# An antibody Fv against a Streptomyces DUF6197 protein

The binder covers a patch of a Streptomyces DUF6197 family protein where a helix runs into a loop, with neighbouring helices alongside. Every structure here, and every gain or loss in binding, is a computational estimate rather than a measurement.

Target sequence: MAPDEVLRKAATIIDRDGHNKYGSFAWPPPGDPNADSARIQPVEEAGRSAPVSATGAIERAAWGTVMEFALSTPNFDAQYAQCLQAQNYFLRWVRRNCAIWDVSSWNDDRDTTAEDVARALRQAARDWPAWSAAARA

Starting Fv: VH: QVQLQESGPGLVKPSETLSLTCSVSGASISSYASIWIRQPAGKGLEWIGRFSPFAKPGYNPSLRSRVTMSVDTSKNQFSLKLTSVTAADTAVYYCARLDSRLGEYGVFDYWGQGTLVTVSS VL: DIQMTQSPATLSASVGDRVSITCRASQSISEYLAWYQQKPGKAPKLLIYKASTLQSGVPSRFSGSGSGSEFTLTISSLQPDDFAIYYCQQGPYPPKTFGQGTKVEIK

The predicted pose of the binder on its target:
């Protein structure tokens, strides 16, 4: 998958699974006052389906789970290169379009919403053909 | 080629609002964060802030309470307002853009010519 | 805020001299330092980025070095066109900050 395809899929994942701050995915589940003592969802299931940061969404787009569990996925090595390419492109996109140094600072900002993250991922995907053409020139 | 040009009144009275516009040609302002930087006479450069539709505006803390930036995409222009000005706000004001190839390094490759704004009665 | 401190504030030198300007950051900025040249009445012009990489079109007599918190701009053989004020700038951290400038006077 090219970076634009990965980023479009990541935006869909944010819409479907929700947005997380201060970590690639939400664990333990938010809103449970006894999250570490009540019902225990396997942490690997949270990697596949819990709310994700922009970084976690890109990882889930590439592997179906987050980096922490990706080693056990089929085709890890092939999808690793695609994931890194998309992450590096999105980092540079955030720097250029937002003047913010790193994706985690942008993602974790108090005022950032799930809609903001999905909209940015989709715009970065739309910008990729021009970016890719300029890089090859 | 990309060009930036500042415009606005060169003289502003104390306590009033300084308003400047940056006109951009050769690139869409929607593809870059919009930047203002100023330089008081005989002094160094001071970053004022950035604006992006994909992030909360980021302003220098020393100016944050008085600064507003905005964008008009139909005119390919972005603007600065600085309220309650004093003589200390007398400076050359520059609009700027991050380098498209150097954005990952946080440097400014395109600058306007600068416009002097004098705050005086 | 990351404070950027340049030295010297003013430097007087003759054409042909080797001159150096230092820039110190109040905390590590890795290699993310830029150098600008500013002539009277003009906007700053980018010379060097990422501490040591020359911007396109910049004469090879300019060079940069350093990492972490201490950086140097060197002009190997000063030319009349190099009379200007030089600024360092840290890239990654808001508010983006510049050194106070070094005026190079050719004598």
């Amino acid at each position: 998958m090219a970076p634009d395809e990965v980023l479009r899929k990541a935006a869909t994942i944010i819409d479907r699974d929700g947005h997380n701050k201060y970590g690639s995915f939400a664990w333990p589940p938010p809103g449970d006052p006894n999250a570490d003592s009540a019902r225990i969802q396997p942490v690997e299931e949270a990697g596949r389906s819990a709310p994700v940061s922009a970084t976690g969404a890109i990882e889930r787009a590439a592997w179906g789970t987050v980096m922490e569990f990706a080693l056990s996925t089929p085709n890890f090595d092939a999808q690793y290169a695609q994931c890194l390419q998309a992450q590096n492109y999105f980092l540079r996109w955030v720097r250029r379009n937002c003047a913010i140094w790193d994706v985690s600072s942008w993602n974790d900002d108090r005022d950032t919403t799930a809609e903001d993250v999905a909209r940015a991922l989709r715009q970065a995907a739309r910008d990729w053909p021009a970016w890719s053409a300029a890089a090859r020139a | 080629q990309v060009q930036l040009q500042e415009s606005g009144p060169g003289l502003v009275k104390p306590s009033e609002t300084l308003s400047l516009t940056c006109s951009v040609s050769g690139a869409s302002i929607s593809s870059y964060a919009s930047i203002w930087i100023r330089q008081p006479a005989g002094k160094g450069l001071e970053w004022i802030g950035r604006f992006s539709p994909f992030a909360k505006p980021g302003y220098n803390p020393s100016l944050r309470s008085r600064v507003t930036m905005s964008v008009d995409t139909s005119k390919n222009q972005f603007s600065l307002k600085l309220t309650s000005v004093t003589a200390a706000d007398t400076a050359v004001y520059y609009c700027a853009r991050l380098d498209s190839r150097l954005g990952e390094y946080g440097v400014f490759d395109y600058w306007g010519q600068g416009t002097l704004v004098t705050v005086s009665s | 805020d990351i404070q950027m401190t340049q030295s010297p504030a003013t430097l007087s030198a003759s054409v042909g001299d080797r001159v150096s300007i230092t820039c110190r950051a109040s905390q590590s900025i890795s290699e993310y330092l830029a150098w600008y040249q500013q002539k009277p009445g003009k906007a700053p012009k980018l010379l060097i980025y990422k501490a040591s990489t020359l911007q396109s079109g910049v004469p090879s007599r300019f060079s940069g070095s350093g990492s972490g918190s201490e950086f140097t701009l060197t002009i190997s053989s000063l030319q009349p066109d190099d009379f200007a004020i030089y600024y360092c700038q840290q890239g990654p951290y808001p508010p983006k900050t510049f050194g106070q400038g070094t005026k190079v006077e050719i004598k």

H: and L: mark the binder's heavy and light chains, and unprefixed residues are the target's. Numbering is sequential along each chain. Each mutant is compared with the parent, the best design so far.

## The rim, from R92 to W101

With H:L98Y + H:E104Y + L:Y32M in place, the binder is predicted to bind far worse. In the parent, H:L98 rests on A99, H:E104 meets R92 and R95, and L:Y32 lies against W101. The mutant has no reliable pose, so the damage cannot be traced to one site.

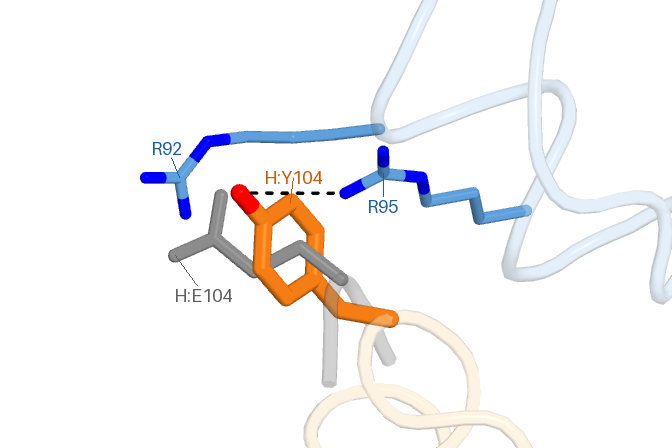
H:E104Y near R92 and R95, with the old side chain gray, the new one orange and target residues blue. In every panel, a dashed line is a polar contact in that particular model; the discussion ignores those that don't recur across predictions.

If H:Y32G + H:Y105F is made, predicted binding improves. H:Y32 leaned on R96, whereas the glycine hydrogen-bonds to N97 through its backbone, perhaps helped by added flexibility. H:S31 and H:A33 lose their backbone bonds to R96, and position H:105 only grazes W101 with either ring. Neither substitution is tested alone, and both pass into the new parent.

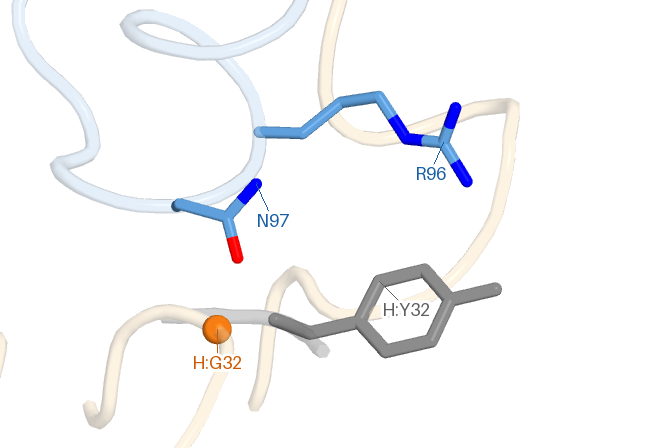
H:Y32G beside R96 and N97.

The H:G58L + H:R101Y mutant is expected to bind far less tightly. Position H:58 has no lasting target contact either way, while the tyrosine settles on A134, which the arginine only brushed. In CDR-H2, H:R50 trades packing on I100 for C98, H:F54 gains N97 and H:A55 loses C98. This rearrangement may outweigh the new contact.

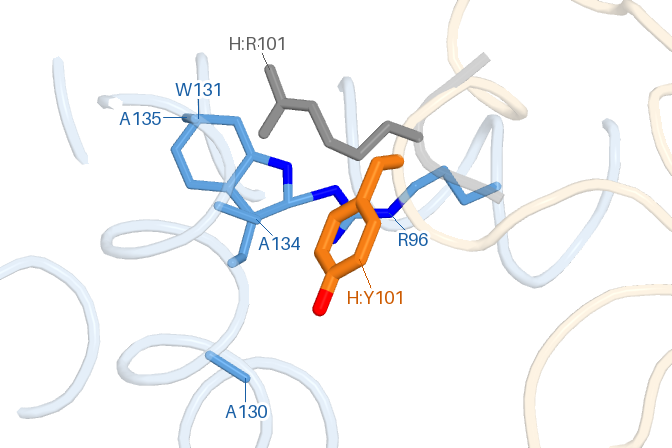
H:R101Y with R96, W131, A134 and A135.

H:K56H + H:E104Q lowers predicted affinity. In the parent, H:K56 forms a salt bridge with D116, and H:E104 with R92. Histidine keeps the packing on D111 and bonds to its backbone, glutamine touches R92 and W131, and H:R101 gains W131 and A135. Both bridges vanish, though, suggesting that these extra contacts cannot replace paired charges.

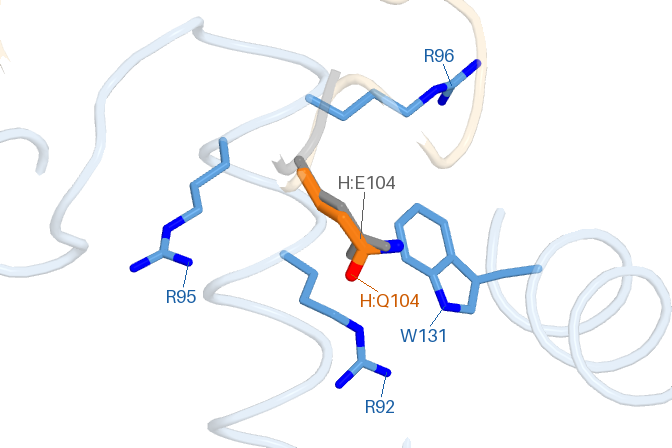
H:E104Q with R92, R95, R96 and W131.

## The loop after C98

The H:R50Q + H:R101M + L:P92N mutant is modelled as binding far worse, with no dependable placement. H:R50 normally hydrogen-bonds to the C98 backbone and lies across A99 and I100, a span the shorter glutamine may not cover. The peripheral H:R101 and the proline against W101 change too, so the cause is uncertain.

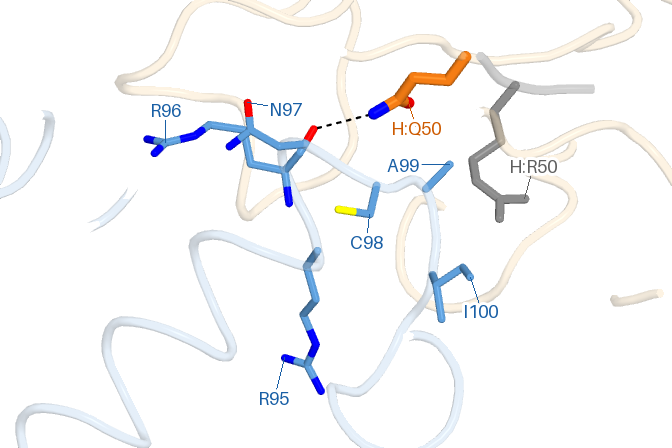
H:R50Q beside the target stretch from R95 to I100.

With H:A33K + H:R50Y + L:Y32I in place, expected binding drops sharply and no convincing complex emerges. H:A33 sits against C98 and A99, where a long, charged lysine may fit poorly. The arginine serving that same stretch and the aromatic ring on W101 are also gone.

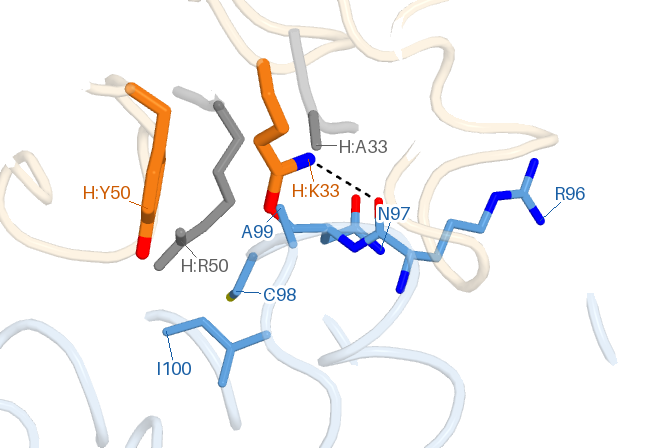
H:A33K and H:R50Y along R96 to I100.

If H:A33L + H:S52V + L:P92F is made, binding is predicted to be much weaker, and the pose is uncertain. H:S52 hydrogen-bonds to the N97 backbone, which a valine side chain cannot do. Leucine beside C98 and phenylalanine beside W101 also add bulk that may not fit.

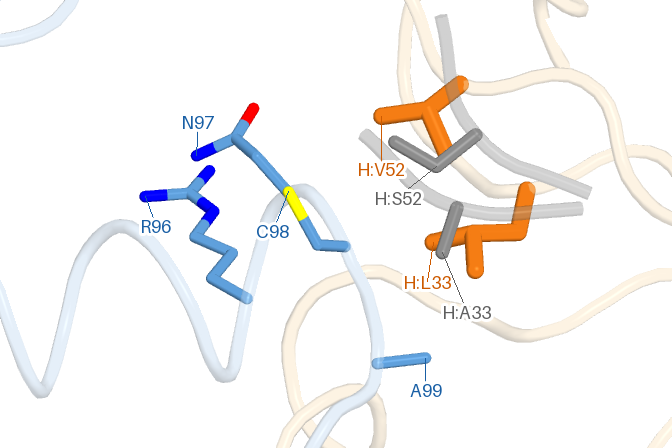
H:A33L and H:S52V along R96 to A99.

## CDR-H3 and CDR-L3

The H:R101W + H:G103T + L:P92A mutant is expected to hold the target far less tightly and lacks a credible pose. The two original heavy-chain residues only skim the target near R96, so their contacts explain little. Altered loop shapes, or losing the proline against W101, could be responsible.

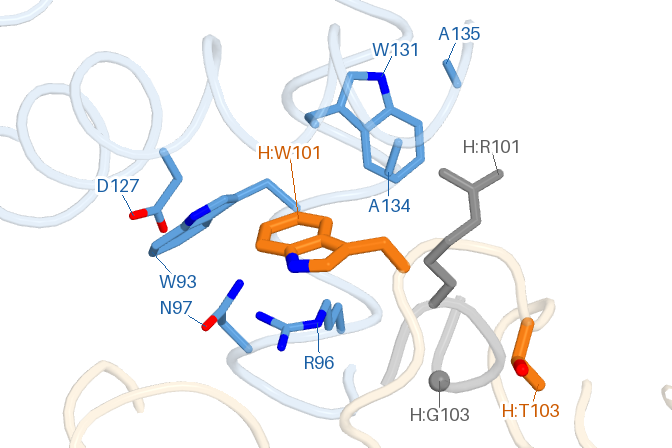
H:R101W and H:G103T with target residues including R96, W131 and A134.

H:P53V + H:G103A + L:G91H reduces computed affinity. Valine preserves the proline's backbone bond to R119, alanine packs against R96 where glycine hardly reached, and histidine, like the glycine before it, just brushes W101. These contacts do not account for the decline.

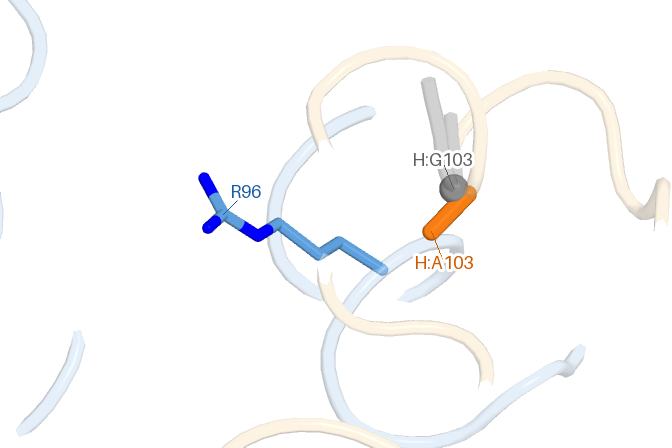
H:G103A beside R96.

The H:R101D + L:P92F mutant is predicted to bind far worse and cannot be placed reliably. It reverses a charge at the edge near R96 and swaps the compact proline on W101 for a large aromatic. Every mutant altering L:P92 loses its pose, though each carries other changes.

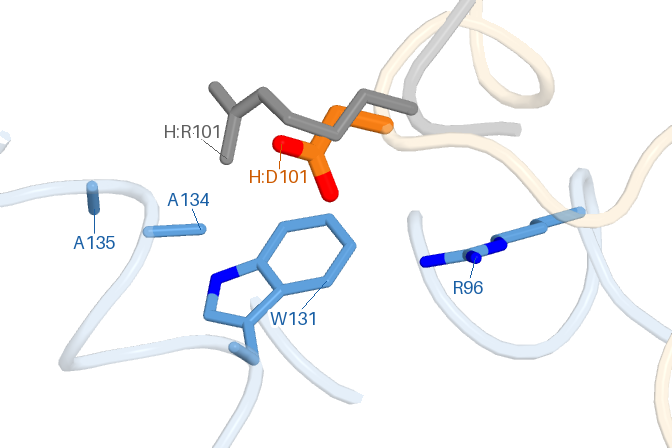
H:R101D with R96, W131, A134 and A135.

With H:G103P + H:E104G in place, modelled binding falls steeply, leaving no trustworthy pose. Glycine cannot form the salt bridge to R92, and proline restricts a previously flexible backbone near R95 and R96. All the H:E104 replacements remove its charge, and all occur in poorer mutants.

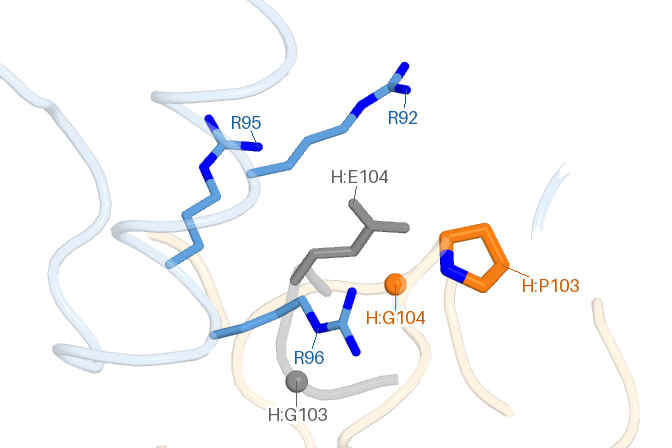
H:G103P and H:E104G laid onto the earlier design's pose, with R92, R95 and R96.

## The heavy-chain loops around N97

If H:R50I + H:A55L is made, predicted binding is far weaker and the binder's position is unresolved. Isoleucine offers no side-chain donor for the C98 backbone, and leucine may crowd the spot where H:A55 touches C98.

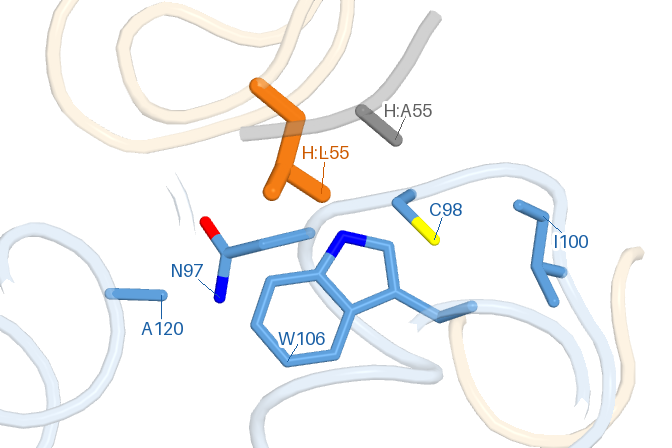
H:A55L with N97, C98, I100, W106 and A120.

The H:S31G + H:A33V + L:G91A mutant is expected to bind more tightly. Valine retains the alanine's packing on C98 and A99 and adds N97, while L:A91 now rests on W101, which glycine only grazed. H:G31 gives up the serine's faint touch on N97, H:G32 loses its bond there, and H:L98 leaves A99. Modest nonpolar growth may fill small gaps that larger residues would overfill, although no substitution is isolated. All three are carried forward.

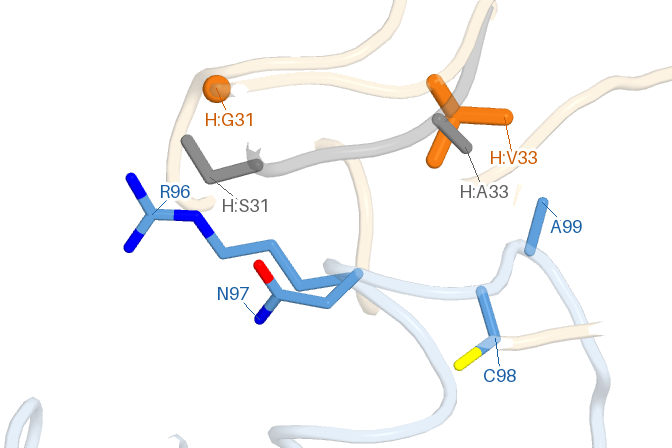
H:A33V and H:S31G along R96 to A99.

H:R50F + H:S52R greatly lowers predicted affinity, and no firm pose remains. The original residues bond to the backbones of C98 and N97, respectively. Phenylalanine cannot donate such a bond, and arginine is probably too long for the serine's place.

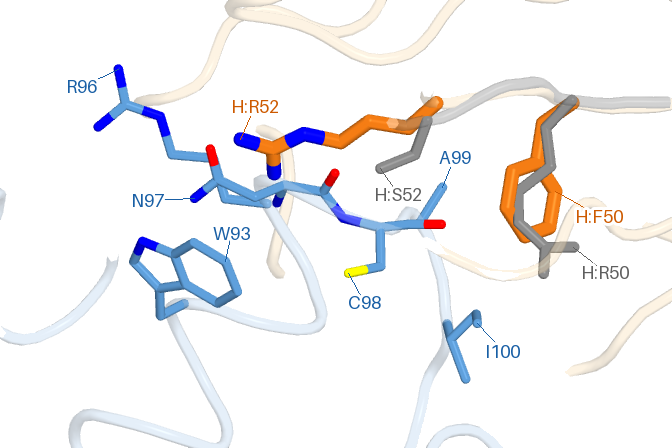
H:R50F and H:S52R laid onto the earlier design's pose, with W93 and R96 to I100.

The H:K56I + H:S100L mutant is computed to bind far worse, without a reliable pose. H:K56 lies against D109 and D111 and pairs with D116, an acidic patch ill suited to isoleucine. H:S100 bonds to R96 through its backbone, which leucine could keep in principle, so its contribution is unclear.

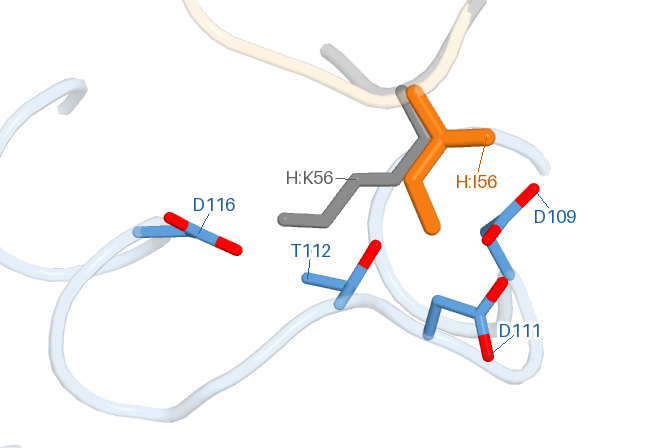
H:K56I laid onto the earlier design's pose, with D109, D111, T112 and D116.

## The whole interface

The best design carries H:S31G + H:Y32G + H:A33V + H:Y105F + L:G91A. It is predicted to bind far better than the starting Fv, with moderate confidence in the modelled interface.

Final Fv: VH: QVQLQESGPGLVKPSETLSLTCSVSGASISGGVSIWIRQPAGKGLEWIGRFSPFAKPGYNPSLRSRVTMSVDTSKNQFSLKLTSVTAADTAVYYCARLDSRLGEFGVFDYWGQGTLVTVSS VL: DIQMTQSPATLSASVGDRVSITCRASQSISEYLAWYQQKPGKAPKLLIYKASTLQSGVPSRFSGSGSGSEFTLTISSLQPDDFAIYYCQQAPYPPKTFGQGTKVEIK

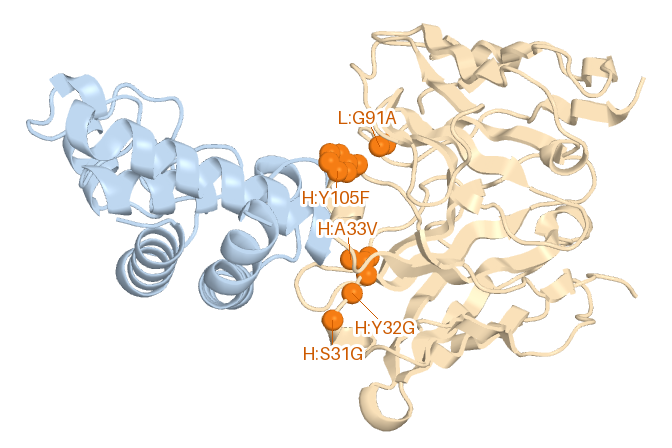
The whole final complex, with the target pale blue, the binder pale orange and side chains that differ from the start as orange spheres.

The predictions favor a close fit along N97 to I100: a long hydrogen-bond donor at H:R50, a small polar residue at H:S52 and compact nonpolar residues at H:V33 and H:A55. They also favor complementary charges, with H:K56 facing D116 and H:E104 facing R92. W101 is met by the ring of L:Y32 and the small L:A91 and L:P92.

The aromatic H:F54, never varied, packs against W93, R119, A120 and Q123. Backbone bonds link H:P53 to R119, H:F54 to W106, and H:D99 and H:S100 to R96.

The predictions argue against bulky residues around C98, neutralizing the salt bridges, or replacing H:R50, H:R101, H:G103 or L:P92. Because every mutant combines substitutions, these position-by-position preferences remain inferences.